Antibody Fv variants against a bacterial oxidative damage protection protein

A glycine, the one residue with no side chain, sits in a loop at this site on the bacterial oxidative damage protection protein. A leucine and two glutamates follow it, and helices lie alongside. All structures and binding outcomes here are computed predictions, and none has been measured in an assay.

Target sequence: MPEADPNRLVHCKKLDRELPGLAKPPFPTDLGKFVYENVSKEAWDLWLQESVRYINTYRVDLSSREGTEFMMKQLRIWLGLEEGEQAATAWTPPEE

Starting antibody Fv: VH: EVTLKESGPALVKPTQTLTLTCTFSGFSLSTSNRGVGWIRQPPGKALEWLANIDYIDEKYYNPSLKNRLTISKDTSKNQVVLTMTNMDPVDTATYYCARELVGFADVWGQGTMVTVSS VL: DIQMTQSPSSLSASVGDRVTITCLASEDISLMLAWYQQKPGKAPKLLIYAASLLKSGVPSRFSGSGSGTDYTLTISSLQPEDFATYYCQQVRSTPYTFGGGTKVEIK

A model of the two together, with the target as the first chain:
Amino acid sequence: MPEADPNRLVHCKKLDRELPGLAKPPFPTDLGKFVYENVSKEAWDLWLQESVRYINTYRVDLSSREGTEFMMKQLRIWLGLEEGEQAATAWTPPEE
Amino acid sequence: EVTLKESGPALVKPTQTLTLTCTFSGFSLSTSNRGVGWIRQPPGKALEWLANIDYIDEKYYNPSLKNRLTISKDTSKNQVVLTMTNMDPVDTATYYCARELVGFADVWGQGTMVTVSS
Amino acid sequence: DIQMTQSPSSLSASVGDRVTITCLASEDISLMLAWYQQKPGKAPKLLIYAASLLKSGVPSRFSGSGSGTDYTLTISSLQPEDFATYYCQQVRSTPYTFGGGTKVEIK
């Protein structure tokens, strides 16, 4: 779990406020660099909570390329960087 | 498919108020992180960002236009309206509307040419 | 307001050339930068967002890089359809200002 750096404020694009950012990028990609620069620790924790819902709902295999790509796409949509439907977690109730 | 289309007069006289409507489809401004912006381009010149409006009705304007701009939306009609007061020949340009995702203009309308002339 | 200084204003290149266009921001824009391509009589088309993320459907010969105030668009092997004007835009803070553009012409 990435720690905050309380001495490094970012303008958090998710929460639209100046807030403490992460101590380091959460992963070593261009998207991870974007998160480091533009997403607060507080917002990142909200994403981590949301990501667990996707992992459980879709039984995502984080060791696979497909699972990782699914999660990175959901992150880009959650950040608003990409258009798309967030993957549905709502149930459909056809009991019969 | 996301589309946007600008409409309004092709010719405006100096001092008149220009009203432009952006009609869009394939998305809604009630969804988070979405906005619609207006950009203009004088013939042969660079792009200039004018204003935007987002899903929570927050509005931002280019301050260089001295409060000449007003933007509004009608989410039931999928429309965004820009008004620009006191038009001058230097305002002759192609006017675009575009969808903004966290400010990035990912889909543009075709543009509408507005000429300001006596 | 954040000013964007784009260079060069124009360049001539041959098919197959590597082309580099730069944008300098007057202050740190934290990767909040877009690159657009515009052909005559057409609306701009988004190529790259967040400084380095490629828009879906854009050829991989286009890439973006940079951080802080210094950003670069690279076309690794210029194709006939790439002759156009390119614009950068910062979206760090309103007004979302554009660079002056770079016209890429065939030699």

Numbering is sequential along each chain. Binder residues are marked VH or VL, and unmarked residues belong to the target. Each trial modifies the best design so far and is compared with it.

Trial 1. Problem: In CDR-L3, VL Val91 grazes Lys13, and VL Arg92 lies near that lysine's like charge. If glutamine in place of each were the only difference, would binding stay the same? Solution: No, it is predicted to fall sharply. No reliable pose emerges, so contacts cannot show which replacement is responsible.

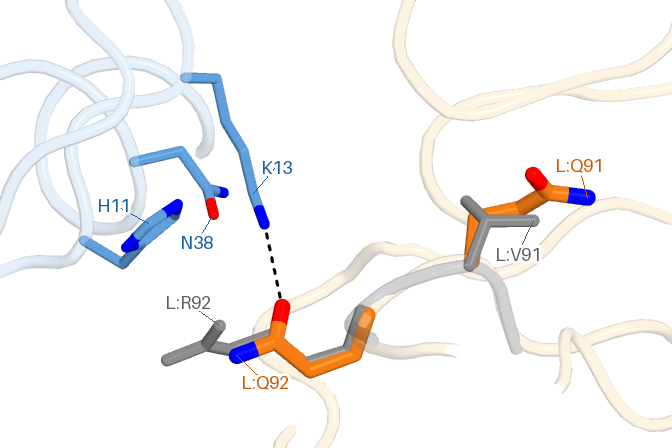
Glutamine in place of VL Val91 and VL Arg92 near His11, Lys13 and Asn38, with old side chains gray, new ones orange and target residues blue. Each close-up shows one of several predicted models, with close polar atoms joined by dashes; the text counts only contacts that most of the models share.

Trial 2. Problem: VH Leu101 in CDR-H3 rests against Glu82 and Glu83. Is isoleucine in its place expected to enhance or reduce affinity? Solution: It is expected to reduce it greatly. The binder cannot be placed with confidence, perhaps because a side chain that branches nearer the backbone fits this loop poorly.

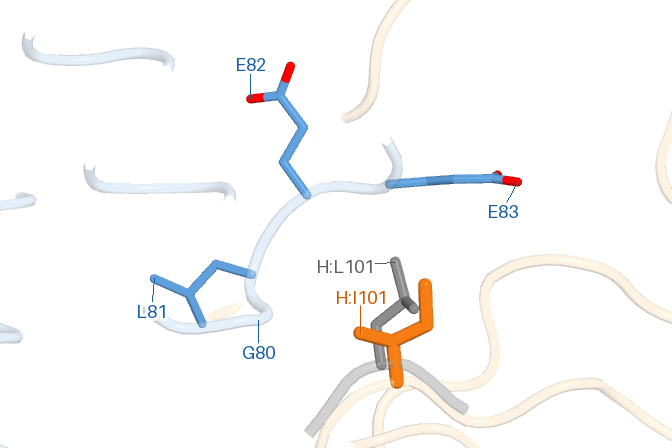
Isoleucine in place of VH Leu101, beside Gly80 through Glu83.

Trial 3. Problem: VH Ser32 in CDR-H1 has no lasting target contact. Is arginine in its place bad news for binding? Solution: No, predicted binding rises, and the replacement is kept. The arginine hydrogen-bonds to the Lys14 backbone, which apparently outweighs bringing two positive charges together.

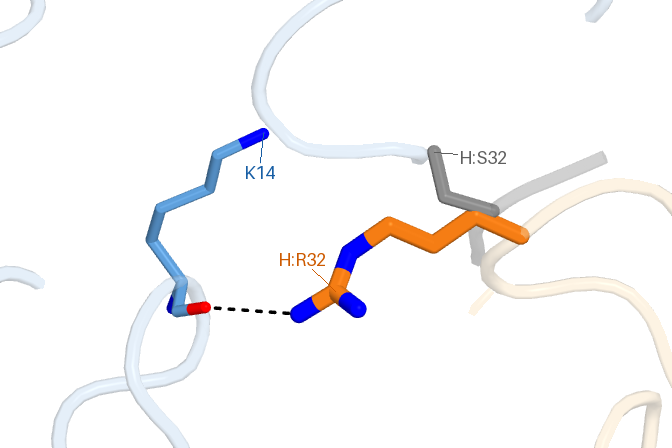
Arginine in place of VH Ser32, beside Lys14.

Trial 4. Problem: With VH Arg32 present, does binding go down with isoleucine in place of VH Leu101, which lies against Glu82 and Glu83? Solution: Yes, predicted binding goes far down. The pose is again uncertain, suggesting that the arginine cannot compensate.

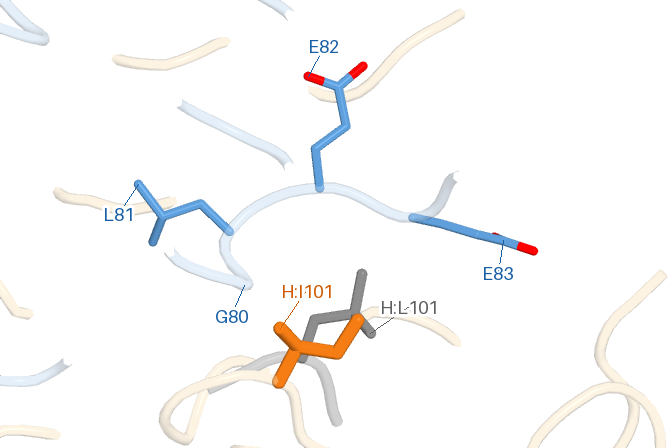
Isoleucine in place of VH Leu101, near Glu82 and Glu83.

Trial 5. Problem: VL Ser52 in CDR-L2 sits against Asp30, while VL Arg92 brushes His11 and Lys13. Is binding lower or higher with lysine in place of VL Ser52 and serine in place of VL Arg92? Solution: Much lower, in the prediction. There is no dependable pose to explain the loss or separate the two effects.

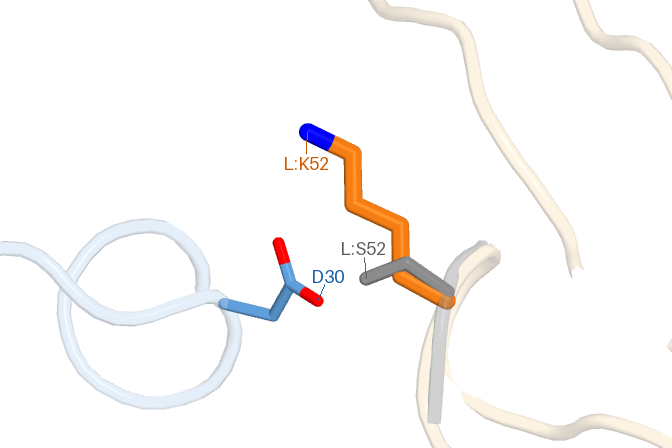
Lysine in place of VL Ser52, beside Asp30.

Trial 6. Problem: VH Ile56 in CDR-H2 makes no consistent contact. Will lysine in its place let the binder engage more strongly? Solution: Yes, modelled binding is stronger, and the lysine is carried forward. It forms a salt bridge with Asp16, probably gaining an attraction that a hydrocarbon side chain could not offer.

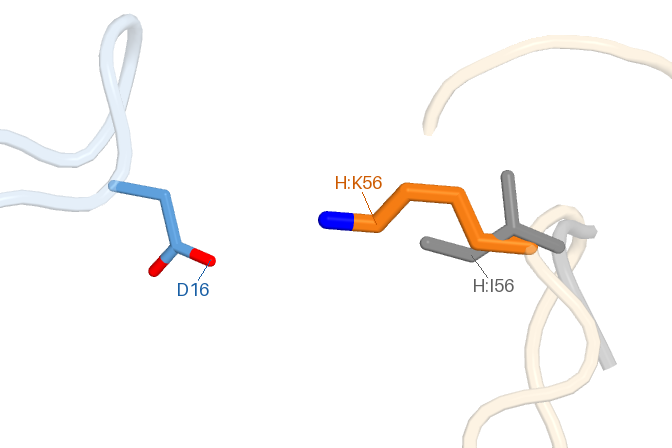
Lysine in place of VH Ile56, beside Asp16.

Trial 7. Problem: VH Leu101 contacts Glu82 and Glu83, and VH Val102 lies on Gly80. Would binding stay the same with isoleucine in place of the leucine and threonine in place of the valine? Solution: No, it is predicted to decrease. Threonine hydrogen-bonds to the Gly80 backbone, but isoleucine meets only Glu82. VH Phe104 also leaves Leu81 and VL Met32 leaves Asn38, so lost packing may outweigh the new bond.

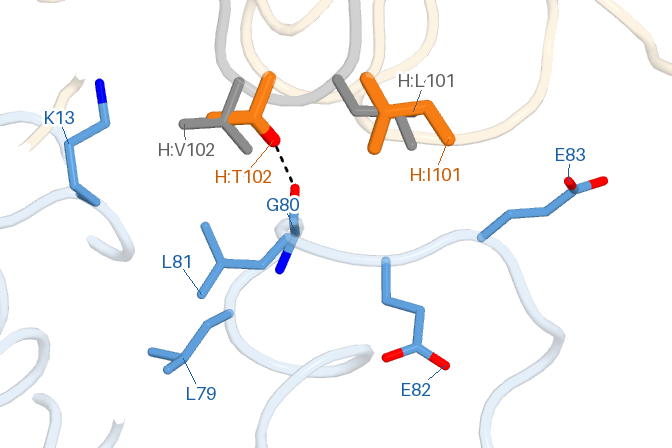
Isoleucine in place of VH Leu101 and threonine in place of VH Val102, near Lys13 and Leu79 through Glu83.

Trial 8. Problem: VL Leu53 in CDR-L2 lightly touches the target's Asp30 and Leu31. Should valine in its place enhance or reduce affinity? Solution: A large reduction is expected, with no trustworthy pose. Valine may fit this helix poorly, though such faint contacts hardly explain so large a loss.

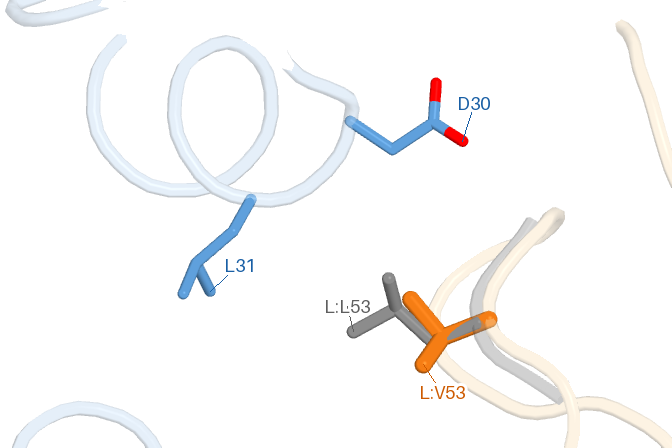
Valine in place of VL Leu53, beside the target's Asp30 and Leu31.

Trial 9. Problem: VH Phe104 in CDR-H3 presses against Leu81. Is leucine in its place bad news? Solution: Yes, predicted binding suffers. The smaller side chain scarcely reaches Leu81. VH Arg34 gains a hydrogen bond to the Gly84 backbone, but VH Asn33 leaves Gly80 and VH Lys56 loses its salt bridge, suggesting that the ring helps seat the whole domain.

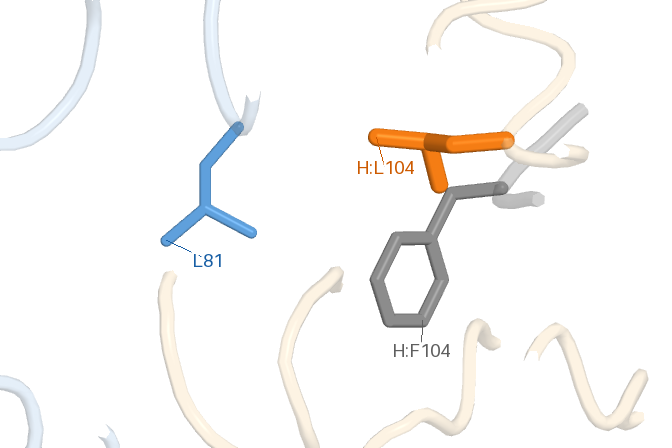
Leucine in place of VH Phe104, beside Leu81.

Trial 10. Problem: Does binding go down with phenylalanine in place of VH Leu101, the neighbor of Glu82 and Glu83? Solution: Yes, computed binding drops steeply. No convincing pose is found. The ring may be too bulky, and hydrophobic character alone seems insufficient here.

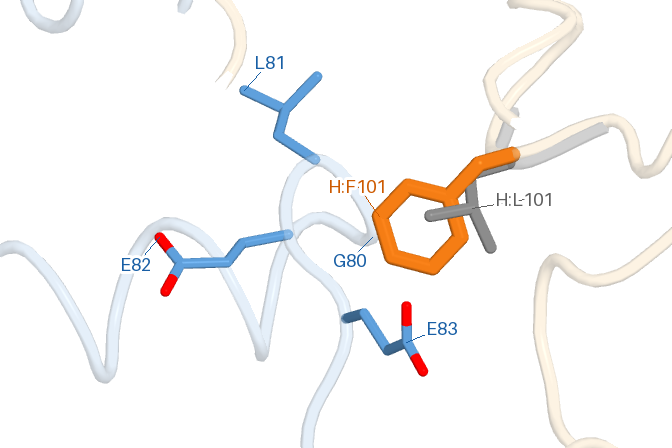
Phenylalanine in place of VH Leu101, beside Gly80 through Glu83.

Trial 11. Problem: With VH Lys56 present, is binding lower or higher with just isoleucine in place of VH Leu101, which touches Glu82 and Glu83? Solution: It is predicted to be far lower, and the pose is unresolved. Trial 7 starts from the same design, so its threonine appears to soften this loss.

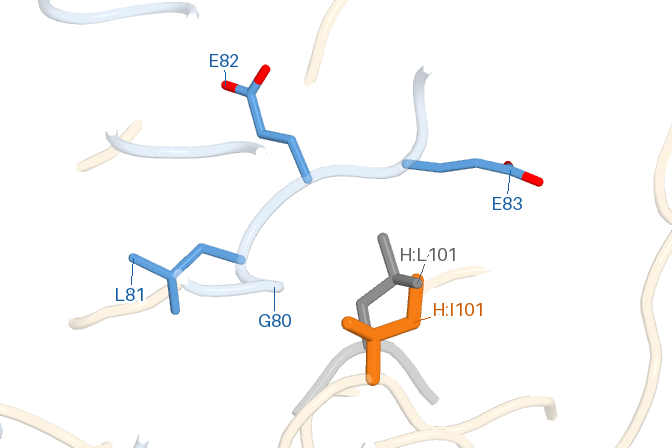
Isoleucine in place of VH Leu101, with Gly80, Leu81, Glu82 and Glu83.

Trial 12. Problem: VH Arg99 in CDR-H3 lies against Glu83 and forms a salt bridge with it. Will serine in its place strengthen engagement? Solution: No, modelled binding weakens. Serine makes no stable contact, and VL Met32 slips from Asn38. Losing the charge pair is the likely cause.

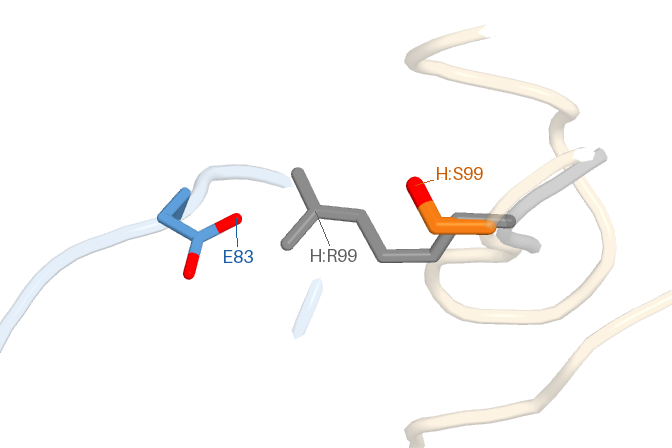
Serine in place of VH Arg99, beside Glu83.

Trial 13. Problem: VL Ser30 in CDR-L1 makes a backbone hydrogen bond to Asn38. If lysine in its place were the only difference, would binding stay the same? Solution: No, it is predicted to increase, making this the best design so far. The backbone bond survives, while lysine adds packing and a salt bridge with Glu37, which plausibly account for the gain.

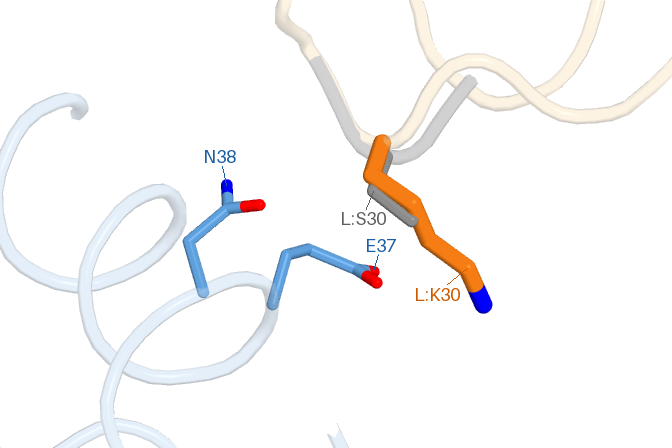
Lysine in place of VL Ser30, beside Glu37 and Asn38.

Trial 14. Problem: VH Asn33 in CDR-H1 rests on Gly80, and VL Ser52 touches and hydrogen-bonds to Asp30. Should phenylalanine in place of VH Asn33, with glycine in place of VL Ser52, enhance or reduce affinity? Solution: Enhancement is expected, and both are kept. The ring spans Lys14, Leu79 and Gly80. Glycine only skims Asp30, but VL Leu53 now settles against the target's Asp30 and Leu31. Broader packing probably helps, though neither replacement can be credited alone.

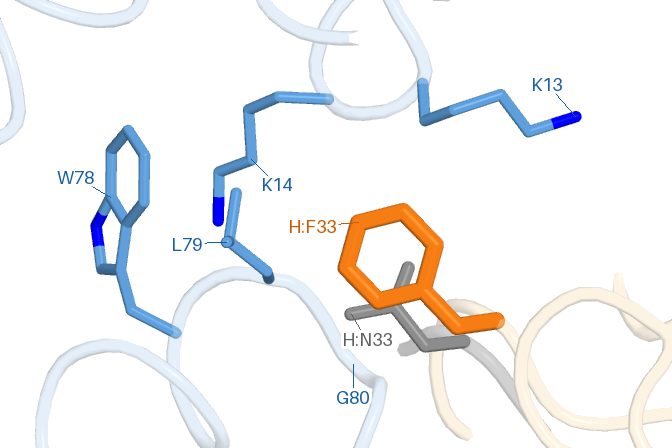
Phenylalanine in place of VH Asn33, near Lys14, Trp78, Leu79 and Gly80.

Trial 15. Problem: VH Arg32 bonds to the Lys14 backbone, and VH Val102 covers Gly80 and Leu81. Is tyrosine in place of the arginine, with aspartate in place of the valine, bad news? Solution: Yes, predicted binding suffers badly. Tyrosine leans on Lys14, and aspartate forms a salt bridge with Lys13. The lost hydrogen bond, the lost nonpolar packing or both could be responsible.

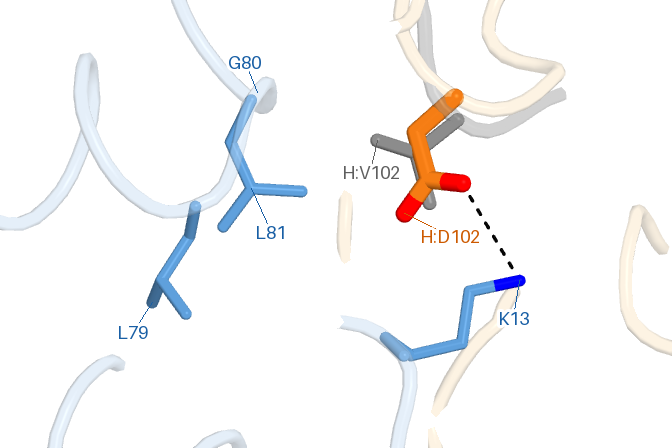
Aspartate in place of VH Val102, near Lys13, Leu79, Gly80 and Leu81.

Trial 16. Problem: VL Leu53 sits against the target's Asp30 and Leu31. Does binding go down with tyrosine in its place? Solution: Yes, a steep fall is predicted. Tyrosine keeps both contacts, reaches Arg76 and hydrogen-bonds to the target's Leu31 backbone, while VL Tyr49 gains a hydrogen bond to Glu82. However, VH Leu101 loses Glu83, VH Val102 loses Leu81 and VL Leu31 loses Glu37. The larger ring may shift the binder away from more valuable contacts.

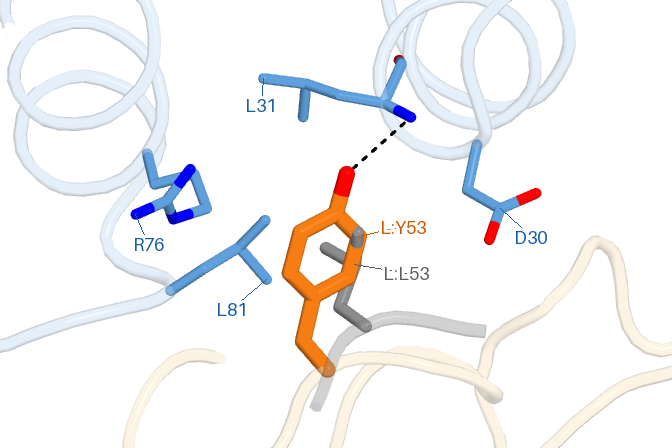
Tyrosine in place of VL Leu53, near the target's Asp30, Leu31, Arg76 and Leu81.

Trial 17. Problem: Is binding lower or higher with aspartate in place of VH Leu101, which rests on Glu82 and Glu83? Solution: Computed binding is much lower. Aspartate merely grazes Gly80, and VH Phe33 loses its contact with that glycine. A short acidic side chain probably gives up packing and is repelled by the glutamates.

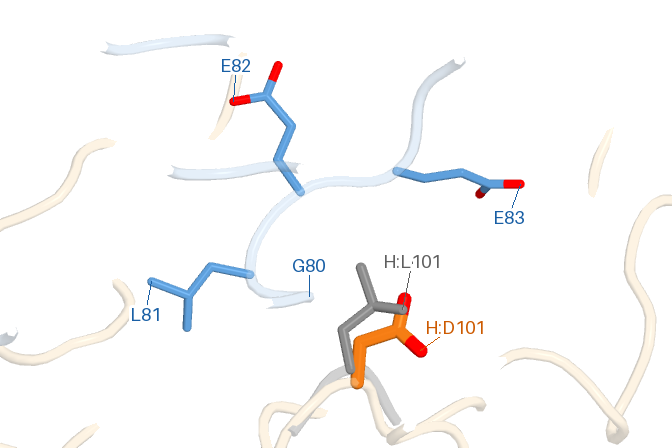
Aspartate in place of VH Leu101, beside Gly80 through Glu83.

Trial 18. Problem: VL Gly52 only just meets Asp30. Will lysine in its place let the binder engage more strongly? Solution: No, weaker binding is predicted. Lysine lies against Asp30 without a salt bridge and approaches Lys33, while VL Leu53 loses the target's Leu31. Repulsion and disturbed packing may both contribute.

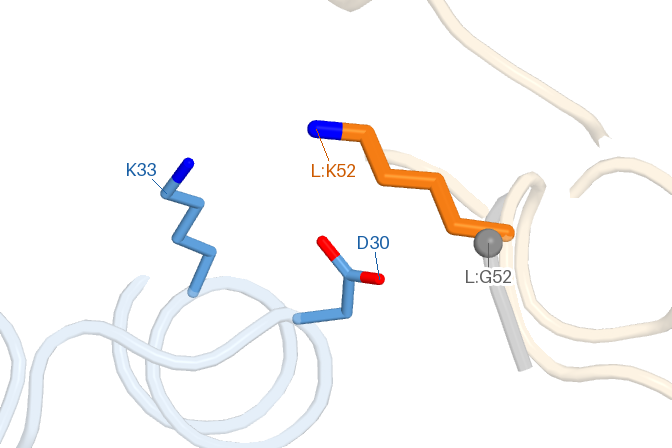
Lysine in place of VL Gly52, beside Asp30 and Lys33.

The best design overall comes from trial 14 and is predicted to bind far better than the start, with a confidently modelled interface. It carries VH Arg32, VH Phe33, VH Lys56, VL Lys30 and VL Gly52.

Final sequence: VH: EVTLKESGPALVKPTQTLTLTCTFSGFSLSTRFRGVGWIRQPPGKALEWLANIDYKDEKYYNPSLKNRLTISKDTSKNQVVLTMTNMDPVDTATYYCARELVGFADVWGQGTMVTVSS VL: DIQMTQSPSSLSASVGDRVTITCLASEDIKLMLAWYQQKPGKAPKLLIYAAGLLKSGVPSRFSGSGSGTDYTLTISSLQPEDFATYYCQQVRSTPYTFGGGTKVEIK

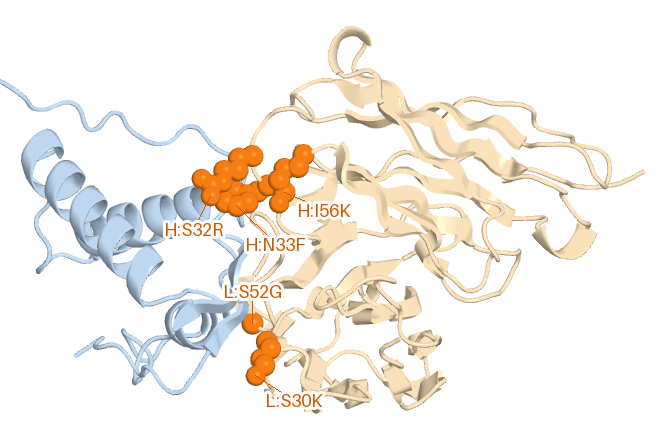
The whole final complex, with the target pale blue, the binder pale orange and side chains that differ from the start as orange spheres.

What does this target want from a binder? The predictions favor a CDR-H3 closely fitted to the loop from Gly80 to Glu83. That means leucine at VH 101, a small nonpolar valine at VH 102, an aromatic ring at VH 104 against Leu81, and arginine at VH 99 paired with Glu83.

Around this core, they favor long positive side chains with a specific partner: VH Arg32 for the Lys14 backbone, VH Lys56 for Asp16 and VL Lys30 for Glu37, although that last pair shows packing without a salt bridge in the final model. VL Leu31, VL Met32 and VL Ala50 give Phe34 a nonpolar cover, with VL Leu53 on the same helix. VH Phe33 and VL Gly52 are favored as a pair.

The predictions argue against isoleucine, phenylalanine or aspartate at VH 101, valine or tyrosine at VL 53, lysine at VL 52, and smaller side chains at VH 99 or VH 104. They favor new contacts that leave the packing on the Gly80 loop intact.